The target is a Fis family transcriptional regulator from Glaciecola.

Target sequence: MNKTVKKLESNLVRALTVACEQAKLEVSGFEWLTHTAEYSNFPKSLLIRCIFDDDASLHKAKDSAHDLTIIRCIHKALLNAGILLQNPKKHVLFDTEQACEREHEGNWKKRIQTRH

Starting nanobody, numbered sequentially along the chain: QVQLVETGGGLVQPGGSLRLSCTASGFTVSEYYMRWVRQAPGKGLEWLSGISSRRGSTTYADSVKGRFTISRDNAKNTLYLQMNSLQPDDTAVYFCAAKQKPAVAGSLDEADRAYWGQGTQVTVSS

This is the structural model for those sequences.
């Protein structure tokens, strides 16, 4: 069945966990991440959503280029796992728990499904 | 072992006030996104308010904005909901919830998981 896809997803989750833990040490206010992918179009379809606690923390990170730090952590971890992204910035989105609470009552499943 | 216990519910007359408390054990409230949710009789869950980890930024549903105030006391590891100008349609079971913090949410269901208290009843009636 799709054992190759399951192996790829497991490898991806492991790599993203490494990236997330490193980024949490380096970037104040960064909390967690999640991904979506269509494995028939991988890695081009890969999107990684990096979640900060509030809007102010995210704005501060962007003002100090710490959003680029997170992207570098992700790129390095994916590369070490054999996943090559031509343009890592295209694959990384930023959001906040505060925005999710405000706009979708804290429901990430709903928020991710209604935002593209 | 994580536990959330709500207290402070009861019977109150319209226009009255109540302060709900939610005491946490097994984790530190300031490290989690905390929220209040209610369920009126025969209705679904209604999100009311949230307070962000660390910085304590607050958000409110339009239905309670200006009447309810979320806050926390980190020394007591306790979340609060001050409810003013209560009306009969505020009658519900009130729950506090802590958003779980996976490093990586492998699924959207993981991103939405929360620890819940058992709830406290608020009844607004003459």
């Amino acid at each position: 069945m799709n054992k190759t896809v399951k192996k790829l997803e497991s490898n991806l989750v492991r790599a993203l966990t490494v990236a997330c833990e490193q980024a949490k040490l380096e970037v104040s206010g960064f909390e967690w991440l999640t991904h979506t992918a269509e494995y028939s179009n991988f890695p081009k379809s890969l999107l990684i959503r990096c979640i900060f606690d509030d809007d102010a923390s995210l704005h501060k990170a962007k003002d100090s280029a710490h959003d680029l730090t997170i992207i570098r952590c992700i790129h390095k971890a994916l590369l070490n796992a054999g996943i090559l992204l031509q343009n890592p910035k295209k694959h990384v989105l930023f959001d906040t728990e505060q925005a999710c609470e405000r706009e979708h009552e804290g429901n990430w499943k709903k928020r991710i499904q209604t935002r593209h | 072992q994580v536990q959330l216990v709500e207290t402070g519910g009861g019977l109150v007359q319209p226009g009255g006030s109540l302060r709900l408390s939610c005491t946490a054990s097994g984790f530190t409230v300031s490290e989690y996104y905390m929220r209040w949710v209610r369920q009126a009789p025969g209705k679904g869950l209604e999100w009311l308010s949230g307070i962000s980890s660390r910085r304590g930024s607050t958000t409110y549903a339009d239905s309670v904005k200006g009447r309810f105030t979320i806050s926390r006391d980190n020394a007591k590891n306790t979340l609060y909901l001050q409810m003013n100008s209560l009306q009969p349609d505020d009658t519900a079971v009130y729950f506090c919830a802590a958003k779980q913090k996976p490093a990586v949410a492998g699924s959207l269901d993981e991103a939405d998981r929360a620890y819940w208290g058992q709830g406290t009843q608020v009844t607004v009636s003459s």

Every structure and outcome here is predicted by computation, and none has been measured.

## Trial 1: Positions 33 and 112

What do the binder mutations Tyr33Phe and Asp112Asn do? Tyr33, in CDR1, rests against target Glu97, Gln98 and Glu101. Asp112, in CDR3, touches target Asn107 and Trp108 and hydrogen-bonds to the backbone of Trp108 and Lys109.

The design ranks better and becomes the running best. Phe33 keeps the same partners, while Asn112 hydrogen-bonds to target Asn107 and the Trp108 backbone. Binder Ser53 also gains a bond to target Asp53. Shedding a negative charge may suit this acidic site, though neither mutation is tested alone.

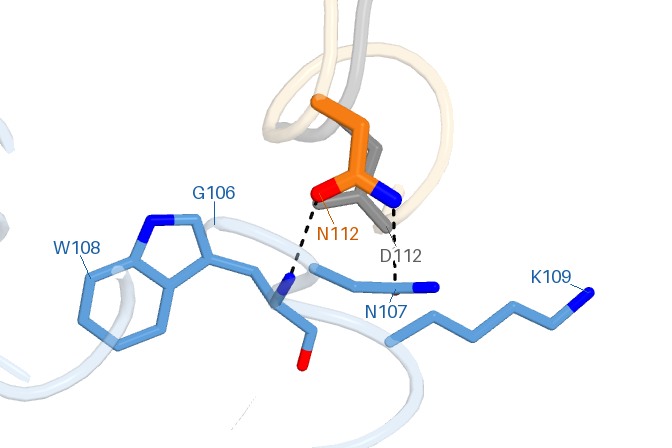
Asp112Asn beside target Asn107, Trp108 and Lys109, with the old side chain gray, the new one orange and target residues blue. The close-ups each come from a single predicted structure, whose polar contacts are dashed; some don't hold up in repeat predictions, and the text doesn't count them.

## Trial 2: Positions 33, 52 and 53

How does Phe33Tyr fare with Ser52Gly and Ser53Gly? Phe33 lies on the target's Glu97 helix. In CDR2, Ser52 hydrogen-bonds to target Asp54, and Ser53 to target Glu31 and Asp53.

Predicted affinity is lower, so the running best stays. Tyr33 bonds to the target's Asp53 backbone, but the glycines make almost no contact. Losing two hydroxyls that served acidic partners probably costs more than that bond returns.

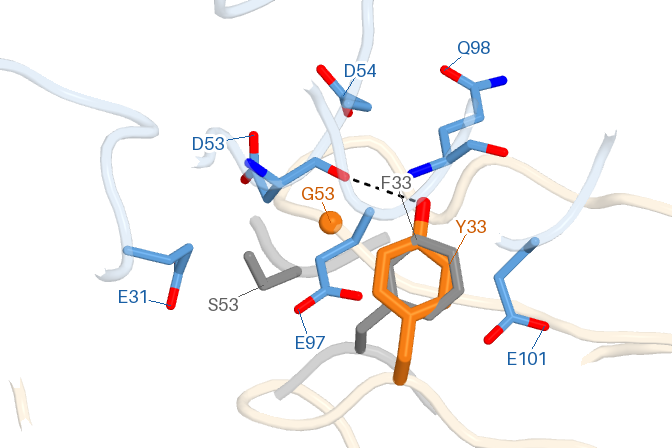
Phe33Tyr and Ser53Gly among target Glu31, Asp53, Asp54, Glu97 and Glu101.

## Trial 3: Positions 31, 33 and 105

What follows from Glu31Ser, Phe33Glu and Ala105Thr? Binder Glu31 only grazes the target's own Glu31, and Phe33 covers target Glu97, Gln98 and Glu101. In CDR3, Ala105 sits on target Trp32, its backbone bonded to Leu33 and Thr34 of the same strand.

The variant comes out far behind in the prediction and is dropped. The model finds no reliable placement for it, so there are no contacts to read. Repulsion between the new Glu33 and the target's glutamates is one plausible cause.

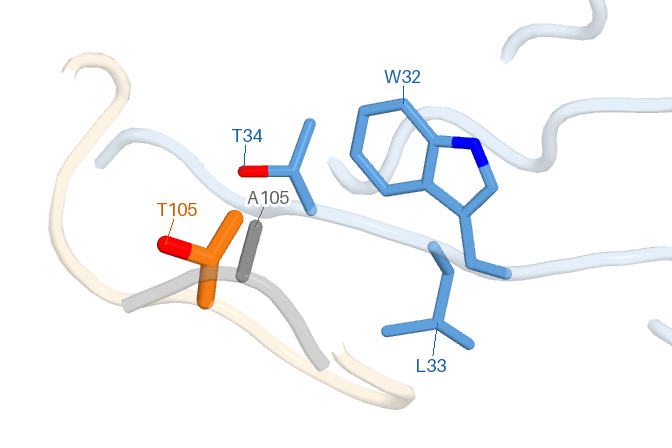
Ala105Thr beside target Trp32, Leu33 and Thr34.

## Trial 4: Positions 102, 103 and 108

How does CDR3 respond to Pro102Ile, Ala103Leu and Leu108Ser? Pro102 hardly reaches target Trp32, Ala103 touches target Cys20 and pairs with the Leu33 backbone, and Leu108 leans on target Lys109 and Ile112.

This is a better predicted binder, and all three mutations carry forward. Ile102 now rests on target Trp32, and Leu103 spans target Cys20, Glu21 and Lys24 with its backbone bond intact. Ser108 touches only target Lys109. The added nonpolar contact probably outweighs the losses, which include two CDR2 links to target Glu31.

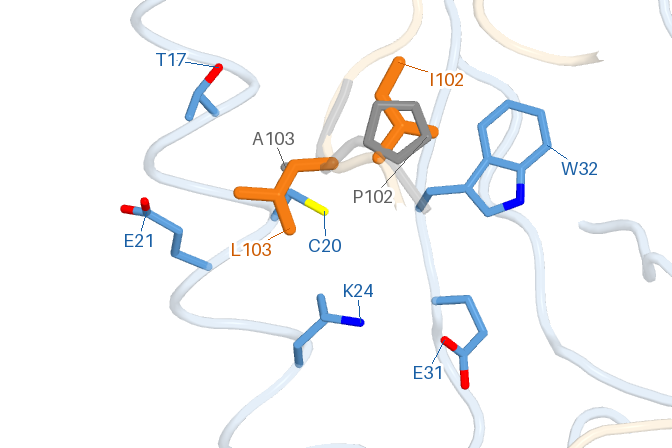
Ala103Leu and Pro102Ile with target Cys20, Glu21, Lys24 and Trp32.

## Trial 5: Positions 52, 101 and 104

Where do Ser52Tyr, Lys101Arg and Val104Asn lead? Ser52 bonds to target Asp54, Lys101 forms a salt bridge with target Glu31, and Val104 nestles against target Leu16, Thr17 and Leu33.

By the model, the result is far less likely to bind, and it is discarded. No dependable complex emerges to explain why. A polar amide may be unwelcome between the target's leucines, or tyrosine may crowd CDR2.

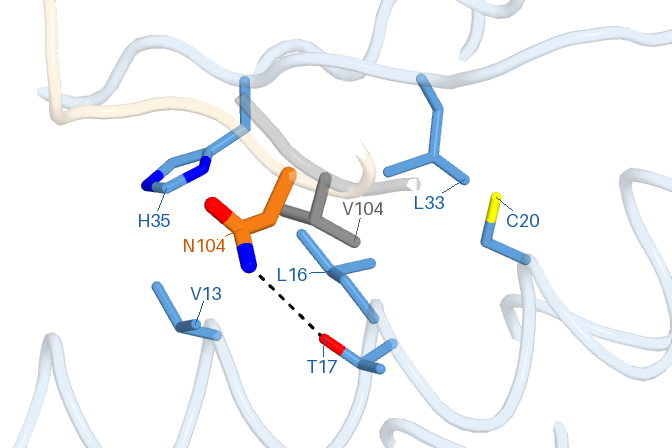
Val104Asn near target Leu16, Thr17 and Leu33.

## Trial 6: Positions 55 and 106

What happens with Arg55Gly and Gly106Thr? Arg55, in CDR2, touches target Asp54 and Ala56 and lies near Lys60. Gly106, in CDR3, just brushes target His35.

Predicted affinity is higher, making this the running best. Gly55 makes little contact, Thr106 reaches target Val13, and the backbone of binder Arg54 bonds to target Asp53. Removing a positive charge near the target's lysine may help, as may the threonine's new packing.

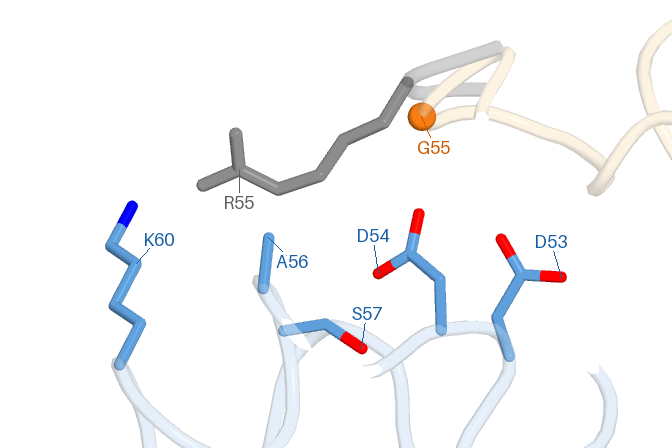
Arg55Gly near target Asp54, Ala56 and Lys60.

## Trial 7: Positions 57 and 59

What is the effect of Ser57Thr and Thr59Asn in CDR2? Ser57 touches and hydrogen-bonds to target Asp54, while Thr59 lies against target Glu101 and Arg102.

The pair ranks worse and is not kept. Thr57 retains the bond but shifts its packing to target Gln98, and Asn59 touches only target Arg102. A looser fit against the two acidic residues may be responsible.

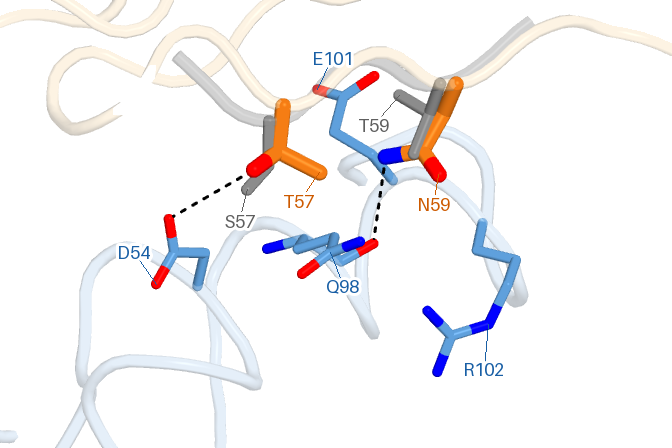
Thr59Asn and Ser57Thr with target Asp54, Gln98, Glu101 and Arg102.

## Trial 8: Positions 52 and 54

How do Ser52Asp and Arg54Ile compare with the running best? Ser52 hydrogen-bonds to target Asp54, and Arg54 uses its backbone to bond to target Asp53.

They make a much poorer predicted binder and are dropped. Asp52 puts a negative charge beside target Asp54, likely trading a bond for repulsion. Ile54 touches target Asp53 without bonding, and binder Lys101 loses its salt bridge.

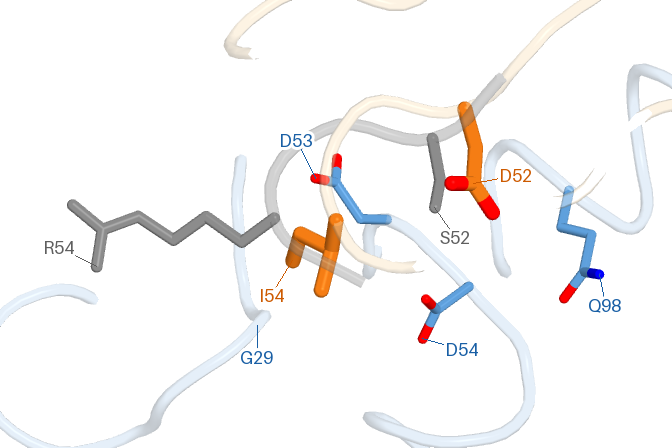
Arg54Ile and Ser52Asp beside target Asp53 and Asp54.

## Trial 9: Positions 57 and 105

What comes of Ser57Phe with Ala105Ser? Ser57 bonds to target Asp54, and Ala105 lies along the target strand from Trp32 to Thr34.

The design ranks far worse, leaving the running best in place. Ser105 adds a backbone bond to target His35, and Phe57 spreads over target Asp54, Glu97, Gln98 and Glu101. Yet position 57 loses its hydrogen bond, and binder Trp47 loses hold of target Glu101. The bulky ring may displace more useful interactions than it adds.

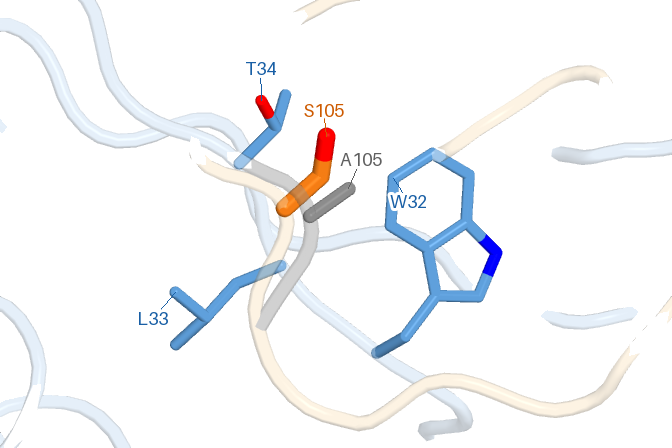
Ala105Ser alongside target Trp32, Leu33 and Thr34.

## Trial 10: Positions 104 and 112

Do Val104Tyr and Asn112Leu help or hurt? Val104 contacts target Leu16, Thr17 and Leu33, and Asn112 bonds to target Asn107 and the Trp108 backbone.

The variant comes out behind in the prediction and is set aside. Tyr104 reaches more of the target and bonds to its His35, but Leu112 cannot make the amide's hydrogen bonds, and binder Lys101 loses its salt bridge. Those polar losses may outweigh the wider packing.

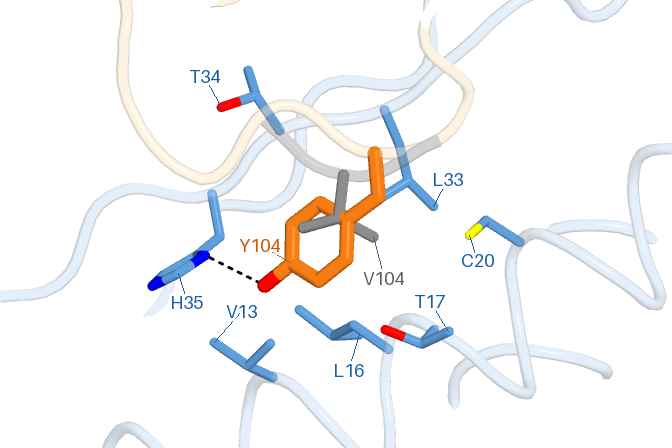
Val104Tyr among target Val13, Leu16, Thr17, Leu33 and His35.

## Trial 11: Positions 35 and 57

What does the model make of Arg35Pro and Ser57Thr? Arg35, in CDR1, forms salt bridges with target Glu97 and Glu101, and Ser57 bonds to target Asp54.

Predicted affinity is far lower, and neither mutation stays. Pro35 makes no lasting contact, and Thr57 touches target Gln98 instead. Binder Phe33 loses packing and Ser52 its hydrogen bond. Such widespread losses suggest that proline distorts the binder's backbone.

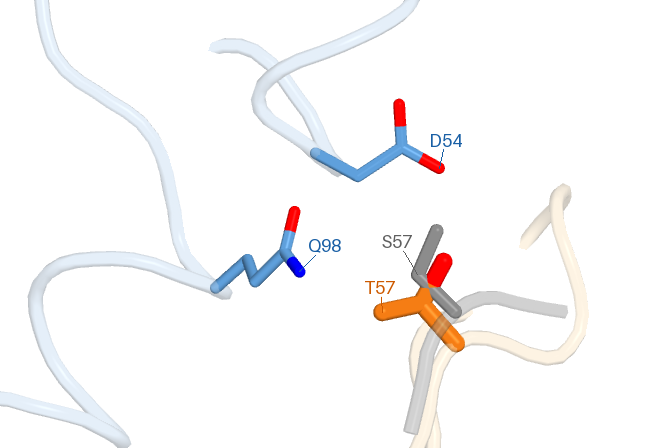
Ser57Thr with target Asp54 and Gln98.

## Trial 12: Positions 53 and 103

Which way do Ser53Ala and Leu103Phe move the design? Ser53 bonds to target Asp53 through both backbone and side chain, and Leu103 lies across target Cys20, Glu21 and Lys24.

It ranks worse, so the running best holds. Phe103 keeps leucine's partners without adding any, while Ala53 keeps only the backbone bond. Binder Arg54 also lets go of target Asp53, so a weakened hold on that aspartate is a likely cause.

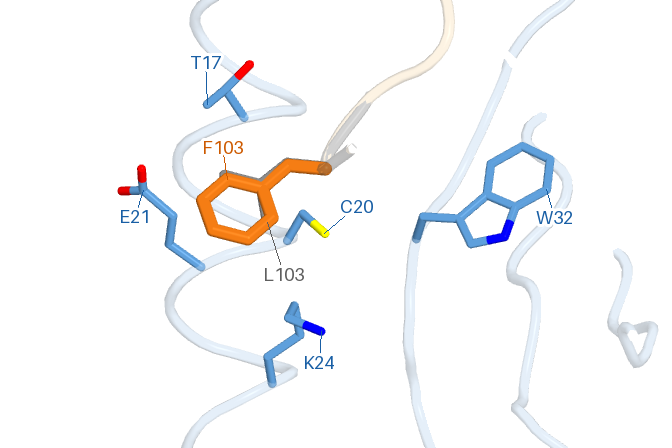
Leu103Phe beside target Cys20, Glu21 and Lys24.

## Trial 13: Positions 35 and 55

What about Arg35Thr with Gly55His? Arg35 pairs with target Glu97 and Glu101, whereas Gly55 only skims target Asp53 and Asp54.

Predicted affinity is about unchanged, and the running best is retained. Thr35 gives up both salt bridges, while His55 bonds to target Asp54 and touches the target's Ala56 and Ser57. Gain and loss may cancel, or those bridges may matter less than they appear to.

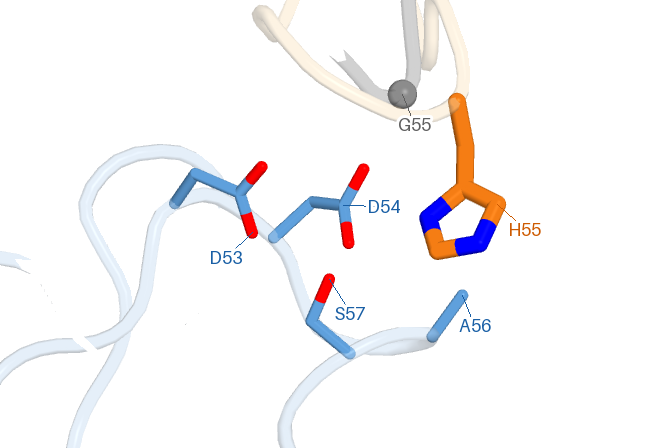
Gly55His near target Asp54, Ala56 and Ser57.

## Trial 14: Positions 53 and 111

How do Ser53Asn and Ala111Leu perform? Ser53 bonds to target Asp53, and Ala111, in CDR3, sits against target Trp32 and Trp108.

The design is less likely to bind, by the model, and is dropped. Asn53 bonds to target Glu31 instead, and Leu111 extends to target Thr34 and Ile112. Binder Lys101, Ile102 and Thr106 all lose their previous contacts, suggesting that the larger side chains shift CDR3.

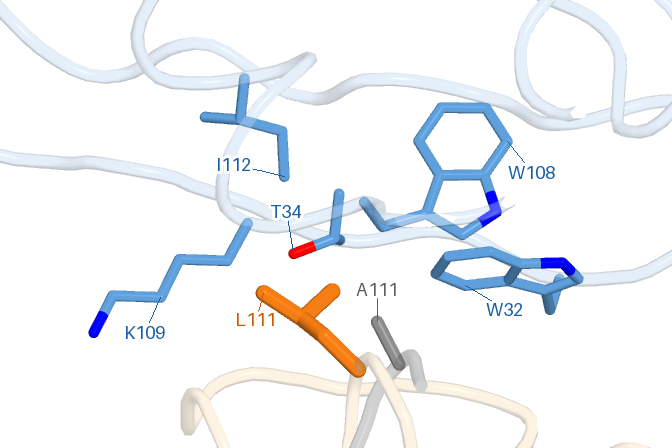
Ala111Leu among target Trp32, Thr34, Trp108 and Ile112.

## Trial 15: Positions 33, 103 and 104

What results from Phe33Asn, Leu103Ile and Val104Ile? Phe33 covers the target's Glu97 helix, Leu103 meets its Cys20 helix, and Val104 touches its Leu16, Thr17 and Leu33.

This is a far poorer predicted binder and is not kept. Both isoleucines still pack, but Asn33 scarcely reaches the target. Binder Trp47 loses its hydrogen bond and Lys101 its salt bridge. The missing ring is a plausible cause, though it is not isolated.

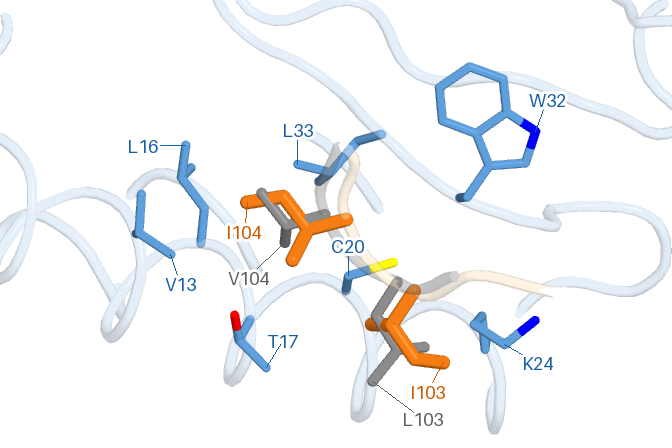
Leu103Ile and Val104Ile with target Val13, Leu16, Cys20, Lys24 and Leu33.

## Trial 16: Positions 33 and 106

How does Phe33Asn behave when paired with Thr106Asn? Phe33 contacts target Glu97, Gln98 and Glu101, and Thr106 touches target Val13.

The pair comes out far behind in the prediction and is discarded. Asn106 still meets target Val13, but Asn33 again makes little contact and binder Lys101 again loses its bridge. Two large drops sharing one mutation strengthen the inference that the ring matters.

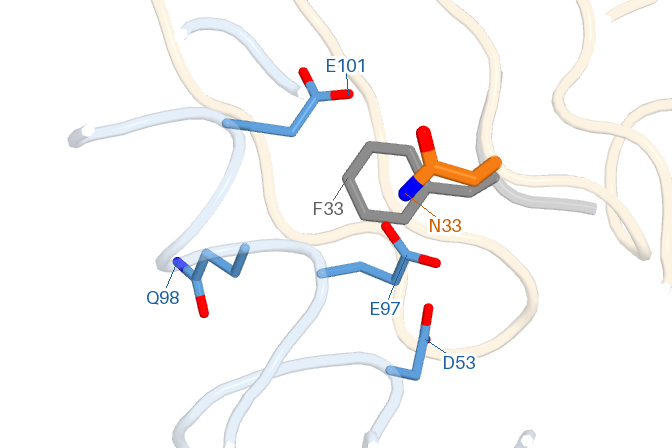
Phe33Asn near target Asp53, Glu97, Gln98 and Glu101.

## What the predictions favor

The overall best is the design from trial 6, which ranks far better than the start and has a confidently predicted interface. It carries Tyr33Phe, Arg55Gly, Pro102Ile, Ala103Leu, Gly106Thr, Leu108Ser and Asp112Asn.

Final sequence: QVQLVETGGGLVQPGGSLRLSCTASGFTVSEYFMRWVRQAPGKGLEWLSGISSRGGSTTYADSVKGRFTISRDNAKNTLYLQMNSLQPDDTAVYFCAAKQKILVATSSDEANRAYWGQGTQVTVSS

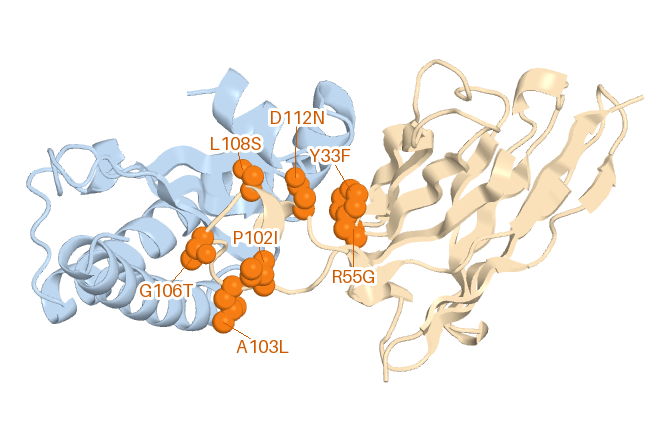
The whole final complex, with the target pale blue, the binder pale orange and side chains that differ from the start as orange spheres.

The predictions favor a CDR3 whose backbone pairs with target Leu33 through positions 103 and 105. Nonpolar side chains at 102 to 104 cover the target's strand and neighboring helix, with small alanines at 105 and 111 against target Trp32. Binder Lys101 supplies a positive charge for target Glu31, and Asn112 a neutral hydrogen-bonding partner for target Asn107.

On the target's acidic surfaces, they favor phenylalanine at binder position 33, supported by Arg35, Trp47 and Lys99 around target Glu97 and Glu101. Serines at binder positions 52, 53 and 57 offer small hydroxyls to target Asp53 and Asp54.

Although the mutations come in groups, the predictions argue against acids facing these acids, losing the ring at 33, proline at 35, bulky replacements for the serines, and a polar amide at 104. Extra contact tends not to pay when it costs existing hydrogen bonds.